The starting design was an antibody Fv against nucleoside diphosphate kinase from the Cyanobacteriota/Melainabacteria group. All structures and outcomes here were computed, and none was checked by experiment.

Target sequence: MPEKTFFLIKPDGVARRLEEEIFDRVEKGGLKIVLRKKTVLTLEQAGNLYKPHFGKEFYPGLIEFITSGPVIACVVEGEQAVYYLRNLMGDTDPLKAKPGTIRGDLREDEVINNHGSIKNLVHGSDSPDSAEREIAIFFKEINL

Starting design: VH: QITLKESGPTLVKPTQTLTLTCTVSGFTRSYDGYHWIRQPPGKALEWLGVIYYGDEKHYNAAFMSRLTITKDNSKNQVVLTMNNMDPVDTATYYCARDWFSDDALAYWGQGTLVTVSS VL: DIQMTQSPSSLSASVGDRVTITCKASQDIYGFVAWYQQKPGKAPKLLIYDASERFTGVPDRFSGSGYGTDFTFTISSLQPEDIATYFCQQTLDLPLTFGQGTKLEIK

Modelled complex:
């Protein structure tokens, strides 16, 4: 079975109507979006998603940003999906993200949001263990 | 360019099983959802369920005990099976494709009226 | 399940009139609303998604607005071909649920 990872289009990506462009890039990269759900994160979901960052200086701004508007939560599938999805996304800092990546090609001129966190369009799981955990936050009915 | 067409019987007896096939023409994407919706005469639309390319499925709890949605990607077909039909199930049945960024139903088949008659 | 309550249930207006239809959700659905037109004997046609976005090919006399629980659909200048039933749908959560419809007639 192909590897699954969690992918999220953040409020900045949704507000700019970049969903189709982002999804087309993911599929052109050889990955498949097998589930998606448009929603607004609760504080509990945001806290569970970003639990590894709890206690860091940027954490409150991150929670405020990710709950500030609609997002698209996804399950993405493919060979080494965790690794290749993050390559397609580019550097966490959009100003350092290379051309050809989602963040590099689609970044705004102003990359800091009103909550003091980075507007970097997307989230992707950083490991297979994180992928399993993050998928379960939003897609409880899925057999992984 | 995308078209959907429902096919199957238009008359079913109570207790029988209804099988409807939605044939999809045009390019499909892995993140598109294919929905079944029905409309009893003169009444509001009722959502029955959805299936995605990756075979993930969701059903309306009100119908879930007697409802199955399957697909055959090689034939571009989505199949609705509904057991134990009753006269209250008389409706026009539609298949529809959503638009990936929203669960809005962007493309609809013409619909097929299914009459359940005792 | 999220209930969608639509008003009015029917409406009669003249060509050129501004028509307004409202939809109320039983809980906060943010902007997760779609609006449809359904002509007699035909499948519904998507007009508006995300509360205010026109779907491809939809004339700009059709618009939508709202956030939270209260949503409005507007036809800015009614045309003869706009005779139909109009209804809303919440797109936040499954099962997808629909308003009961507003039948629009031309005087």
């Amino acid at each position: 079975m192909p590897e699954k990872t969690f992918f999220l289009i953040k409020p900045d990506g949704v507000a700019r109507r970049l969903e189709e462009e982002i999804f087309d890039r993911v599929e052109k990269g050889g990955l498949k979006i097998v589930l998606r759900k448009k929603t607004v994160l609760t504080l509990e979901q945001a806290g569970n998603l970003y639990k590894p960052h709890f206690g860091k200086e940027f954490y409150p701004g991150l929670i405020e940003f990710i709950t500030s508007g609609p997002v698209i939560a996804c399950v993405v599938e493919g060979e080494q999906a965790v690794y290749y999805l993050r390559n397609l996304m580019g550097d966490t800092d959009p100003l350092k993200a290379k051309p050809g990546t989602i963040r590099g090609d689609l970044r705004e001129d102003e990359v800091i949001n009103n909550h003091g966190s980075i507007k970097n369009l997307v989230h992707g799981s950083d490991s297979p263990d994180s992928a399993e955990r993050e998928i379960a936050i939003f897609f409880k009915e899925i057999n992984l | 360019q995308i078209t959907l067409k429902e096919s199957g019987p238009t008359l079913v007896k109570p207790t029988q099983t209804l099988t409807l096939t939605c044939t999809v023409s045009g390019f499909t994407r892995s993140y598109d959802g294919y929905h079944w919706i029905r409309q009893p005469p003169g009444k509001a639309l009722e959502w029955l369920g959805v299936i995605y390319y990756g075979d993930e499925k969701h059903y309306n709890a009100a119908f879930m005990s007697r409802l199955t949605i399957t697909k055959d990607n090689s034939k571009n077909q989505v199949v609705l099976t509904m057991n134990n039909m009753d006269p209250v199930d008389t409706a026009t049945y539609y298949c529809a494709r959503d638009w990936f960024s929203d669960d809005a139903l962007a493309y609809w088949g013409q619909g097929t009226l299914v009459t359940v008659s005792s | 399940d999220i209930q969608m309550t639509q008003s009015p249930s029917s409406l009669s207006a003249s060509v050129g009139d501004r028509v307004t239809i409202t939809c109320k959700a039983s809980q906060d659905i943010y902007g997760f609303v779609a609006w449809y037109q359904q002509k007699p004997g035909k499948a519904p046609k998507l007009l508006i998604y995300d509360a205010s976005e026109r779907f491809t090919g939809v004339p700009d006399r059709f618009s939508g607005s709202g956030y939270g629980t209260d949503f409005t659909f507007t036809i800015s200048s009614l045309q003869p071909e706009d005779i139909a039933t109009y209804f809303c749908q919440q797109t936040l959560d499954l099962p997808l649920t629909f308003g009961q419809g507003t039948k629009l007639e031309i005087k």

Numbering is sequential along each chain, and binder residues are marked VH or VL. VH R29, S30 and Y31 of CDR-H1 lay against an acidic target helix bearing E20, D24 and E27, and reached the neighbouring strand at K32 and I33. Further along that strand, target R36 formed salt bridges with VH D98 and D103. VL F32 rested on target K38, T39 and P70, while VL D50 paired with target R17 and K38.

## Variant 1: VH 33

VH G33→A was predicted to stabilize the complex greatly and became the running best. Both residues only grazed target R36, and the VH D103 salt bridge to it was lost, so the contacts do not explain the gain. Alanine may steady CDR-H1 by restricting its backbone.

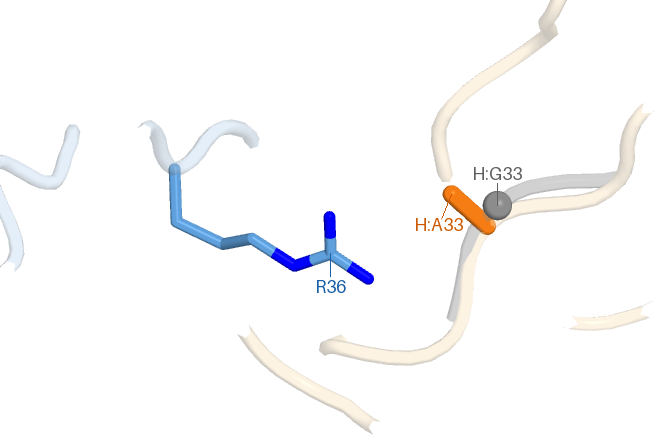
VH G33→A beside target R36, with the old residue gray, the new one orange and the target blue. Here and below, any dashes link polar atoms that lie close in one sampled model; a bond that most other predictions lack is treated as absent in the text.

## Variant 2: VH 30 and VL 32

VH S30→D + VL F32→M had a strongly negative predicted effect. The variant could not be placed reliably on the target. The serine had hydrogen-bonded to target E27 and the I33 backbone, and aspartate might be repelled by E27. Losing the VL aromatic ring could also have contributed.

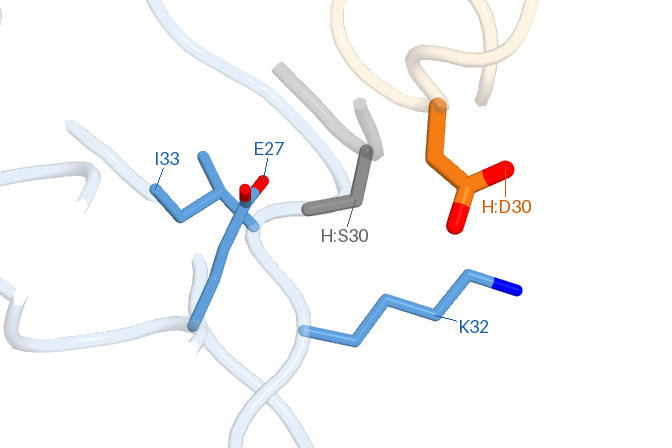
VH S30→D with target E27, K32 and I33.

## Variant 3: VH 56 and 58

VH E56→I + H58→E was predicted to boost binding, and both changes were carried forward. VH E56 had touched target L35 while lying near the like charge of E141. Isoleucine removed that charge and packed against target V34 and L35, a plausible match for these nonpolar residues. VH E58 met target I142, and VH Y53 gained contact with V34. Neither change was tested alone.

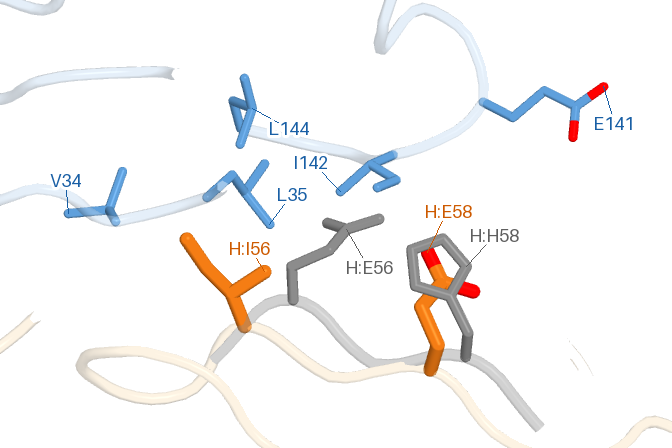
VH E56→I + H58→E with target V34, L35, E141, I142 and L144.

## Variant 4: VH 29 and 30

VH R29→K + S30→W was predicted to be highly deleterious. Lysine kept the salt bridge to target E20 and added one to D24. Tryptophan still bonded to target E27 but lost the serine's backbone-mediated bonds with E27 and I33. Bulk at VH 30 seems the likelier cause, though the pair was not separated.

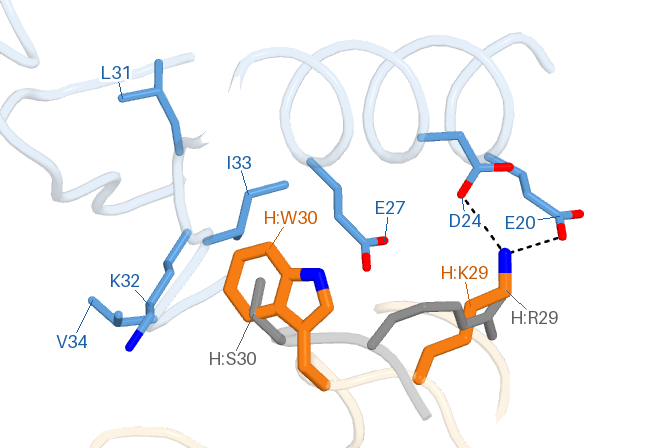
VH R29→K + S30→W with target E20, D24, E27, K32 and I33.

## Variant 5: VH 33

The reversion VH A33→G was predicted to diminish binding. Contact with target R36 stayed marginal, consistent with the methyl group acting on the loop's own shape.

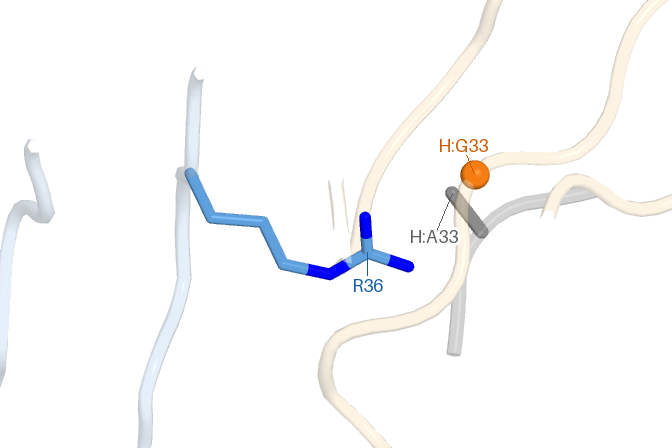
VH A33→G beside target R36.

## Variant 6: VH 100

For VH F100→G the predicted effect was positive, giving a new running best. The ring's packing against target E20 disappeared, while the backbone hydrogen bond to R36 remained. A large nonpolar ring may have fitted poorly beside the acidic helix.

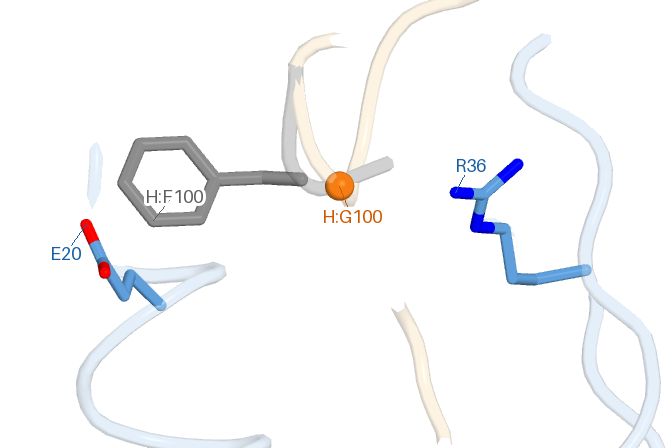
VH F100→G with target E20 and R36.

## Variant 7: VH 32 and 58

VH D32→Y + E58→H was predicted to be neutral and was not kept. The tyrosine only brushed target E20 and R36, and neither residue at VH 58 held a consistent contact in this comparison. VH R29 moved its salt bridge from target E20 to D24 and leaned on E27.

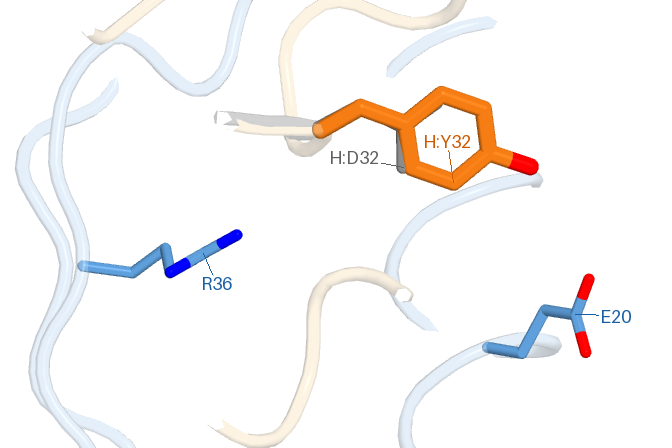
VH D32→Y with target E20 and R36.

## Variant 8: VH 28

VH T28→K left predicted binding essentially unchanged. Threonine had only skimmed target E27, and lysine found no lasting partner despite the acidic helix nearby.

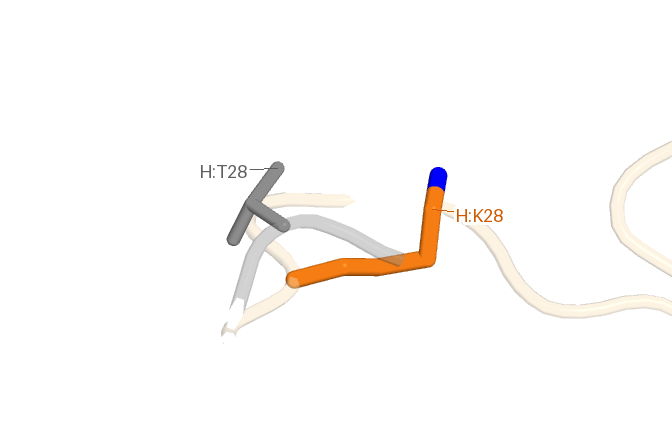
VH T28→K, with no target residue near enough to draw.

## Variant 9: VH 53 and 98

VH Y53→D + D98→R was predicted to destabilize the complex severely. At VH 98, the salt bridge to target R36 gave way to an arginine that bonded to its backbone but brought positive charges together. At VH 53, aspartate kept contact with target V34 and lost K32. VH Y31 also let go of target F23 and D24. Repulsion is a plausible cause, but either change could have contributed.

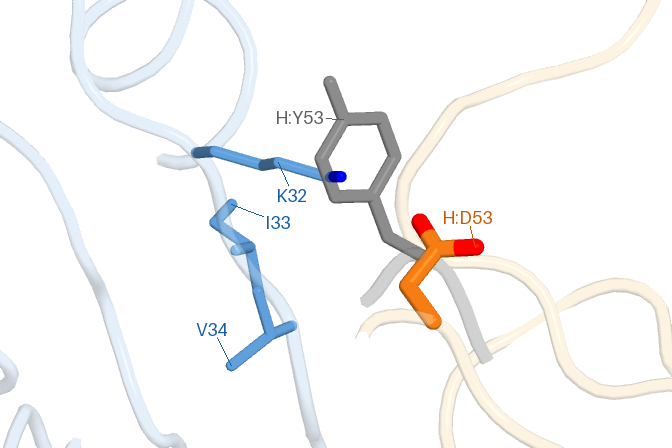
VH Y53→D with target K32, I33 and V34.

## Variant 10: VH 31 and 53

The predicted effect of VH Y31→L + Y53→W was strongly negative. Leucine retained packing on target F23 and I33 but lost contact with E27 and the hydrogen bonds to D24 and R36. Tryptophan covered target K32 and V34 as tyrosine had, although VH I56 slipped off V34. The losses point toward VH 31 without isolating it.

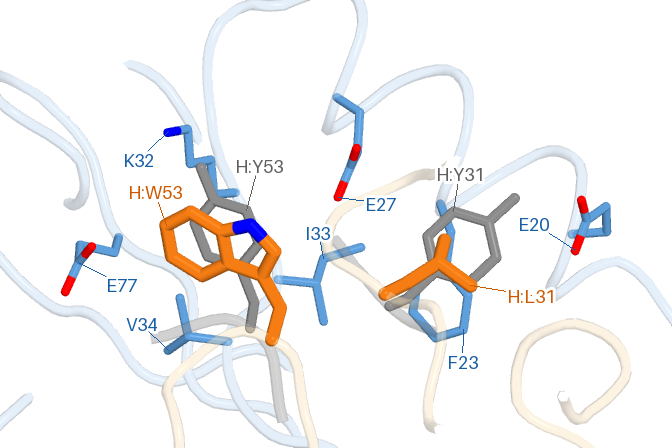
VH Y31→L + Y53→W with target F23, E27, K32, I33 and V34.

## Variant 11: VH 32

Alone, VH D32→Y was predicted to be neutral, and the running best stood. Like aspartate, tyrosine scarcely reached target R36. VH R29 again traded target E20 for D24 and E27, suggesting that either arrangement serves.

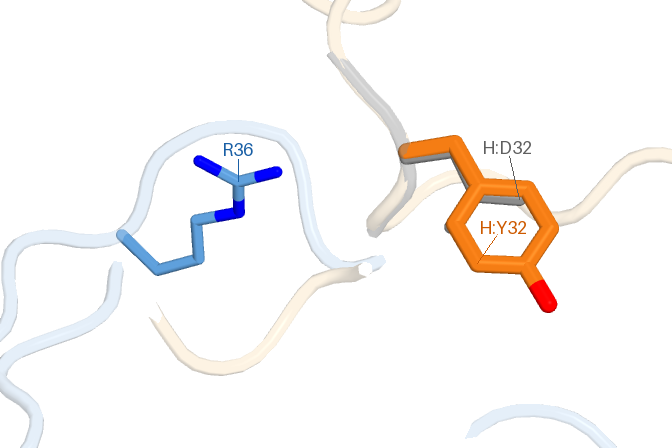
VH D32→Y beside target R36.

## Variant 12: VH 29 and VL 32

VH R29→N + VL F32→L was predicted to be deleterious. The short, uncharged asparagine lost the salt bridge to target E20. Leucine held target K38 but not T39 or P70, though VL L92 picked up T39. Either loss could account for the decline.

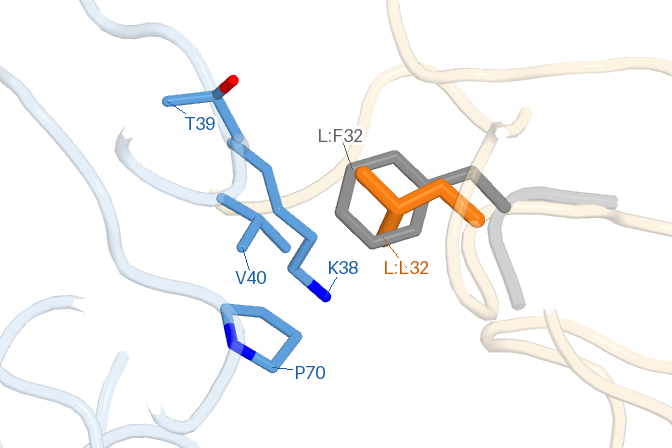
VL F32→L with target K38, T39, V40 and P70.

## Variant 13: VH 30

VH S30→M was predicted to diminish binding sharply. Methionine lay against target E27 and K32 but made none of the serine's hydrogen bonds to E27 or the I33 backbone. This single change suggests that packing cannot replace a small polar residue bridging helix and strand.

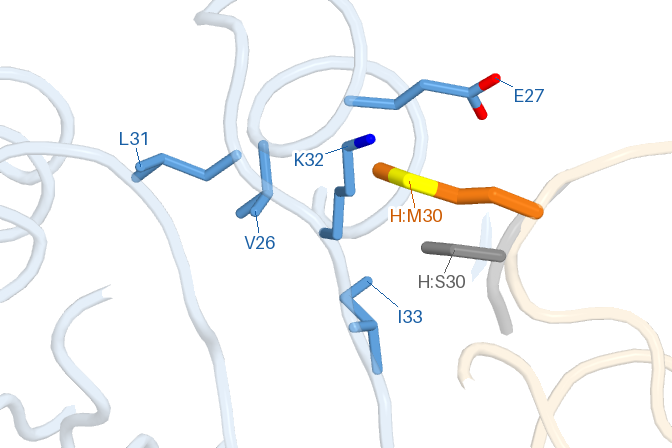
VH S30→M with target V26, E27, L31, K32 and I33.

## Variant 14: VH 100

The predicted effect of VH G100→T was negligible, so glycine stayed. Threonine preserved the backbone bond to target R36 and added packing on E20 and F23. The position appears to accept a modest side chain without profiting from it.

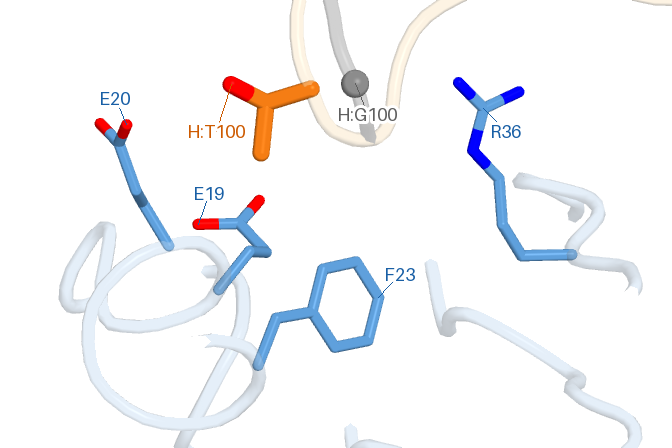
VH G100→T with target E19, E20, F23 and R36.

## Variant 15: VH 33

VH A33→G, now alongside VH G100, was predicted to destabilize the complex greatly. Its faint contact with target R36 faded, while VH S101 gained target F23 and I72 and VH D102 made a backbone bond to R36. These contacts do not explain the drop, and a looser CDR-H1 remains a possible reason.

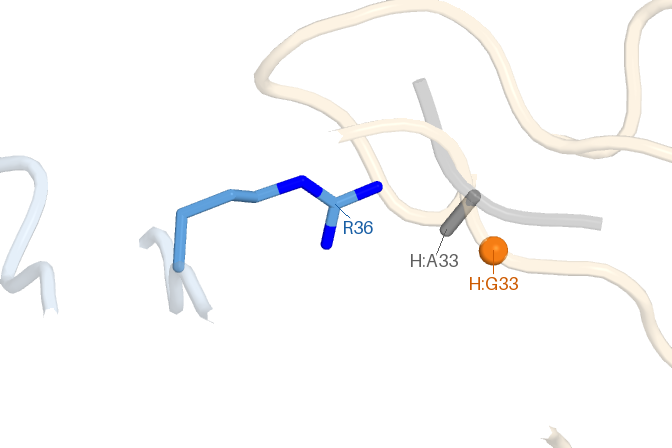
VH A33→G with target R36.

## Variant 16: VH 32 and 99

VH D32→Y + W99→G was predicted to be beneficial and became the running best. VH 32 stayed at the fringe of target R36, and VH 99 had no persistent contact before or after. VH R29 shifted to target D24, and VH D102 exchanged its salt bridge with target K38 for packing. Since the tyrosine alone had been neutral, removing the tryptophan probably mattered, by itself or by making room for the new ring.

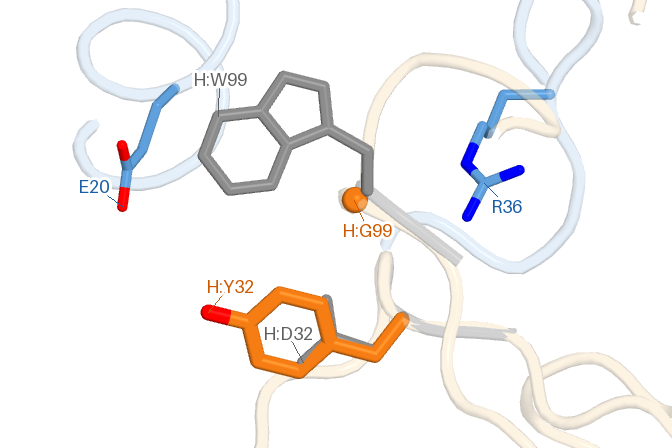
VH D32→Y + W99→G with target E20 and R36.

## Variant 17: VH 30

VH S30→L was predicted to be severely deleterious. No dependable binding arrangement emerged, so its contacts are unknown. Leucine adds bulk and lacks a hydroxyl, which presumably disrupted the hydrogen bonds to target E27 and I33.

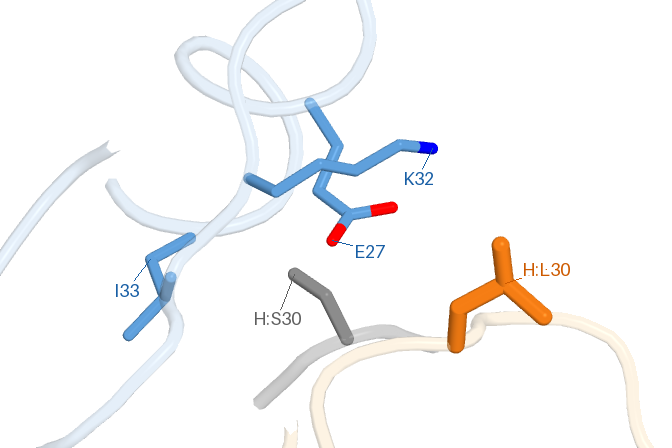
VH S30→L laid onto the earlier design's pose, with target E27, K32 and I33.

## The overall best and what the predictions favor

Variant 16 was the overall best, with predicted binding far better than at the start. It carried VH D32→Y + G33→A + E56→I + H58→E + W99→G + F100→G and an unchanged VL, and its interface was modelled with confidence.

Final design: VH: QITLKESGPTLVKPTQTLTLTCTVSGFTRSYYAYHWIRQPPGKALEWLGVIYYGDIKEYNAAFMSRLTITKDNSKNQVVLTMNNMDPVDTATYYCARDGGSDDALAYWGQGTLVTVSS VL: DIQMTQSPSSLSASVGDRVTITCKASQDIYGFVAWYQQKPGKAPKLLIYDASERFTGVPDRFSGSGYGTDFTFTISSLQPEDIATYFCQQTLDLPLTFGQGTKLEIK

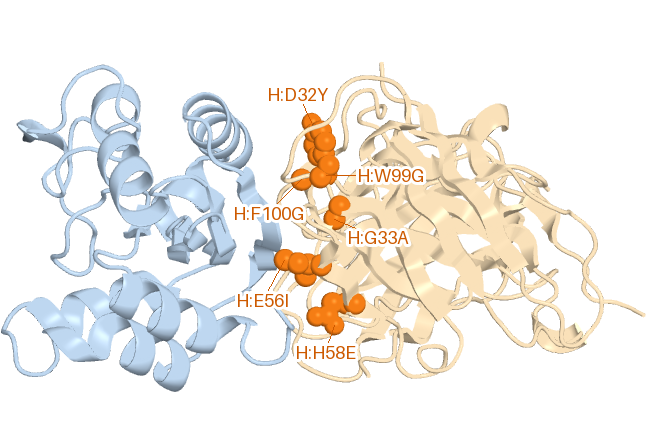
The final complex, with the target pale blue, the binder pale orange and side chains that differ from the start as orange spheres.

The predictions favor a CDR-H1 that ties the target's acidic helix to the adjacent strand. The clearest preferences are serine at VH 30, bonded to target E27 and I33, and alanine at VH 33, which outperformed glycine in every background despite hardly touching the target.

Paired changes give less direct support to tyrosine at VH 31 against target F23 and D24, a positive residue at VH 29 facing E20 or D24, an acid at VH 98 for R36, a nonpolar side chain at VH 56 over V34 and L35, and an aromatic ring at VL 32 across K38, T39 and P70. VL D50 paired with target R17 and K38 but was never varied. VH 100 works through its backbone and suits glycine or threonine, and glycine at VH 99 is favored alongside VH Y32. VH 28 and 58 appear tolerant.

The predictions argue against bulky residues at VH 30, glycine at VH 33 and phenylalanine at VH 100, and more tentatively against an acid facing target E27 or a positive charge facing target R36.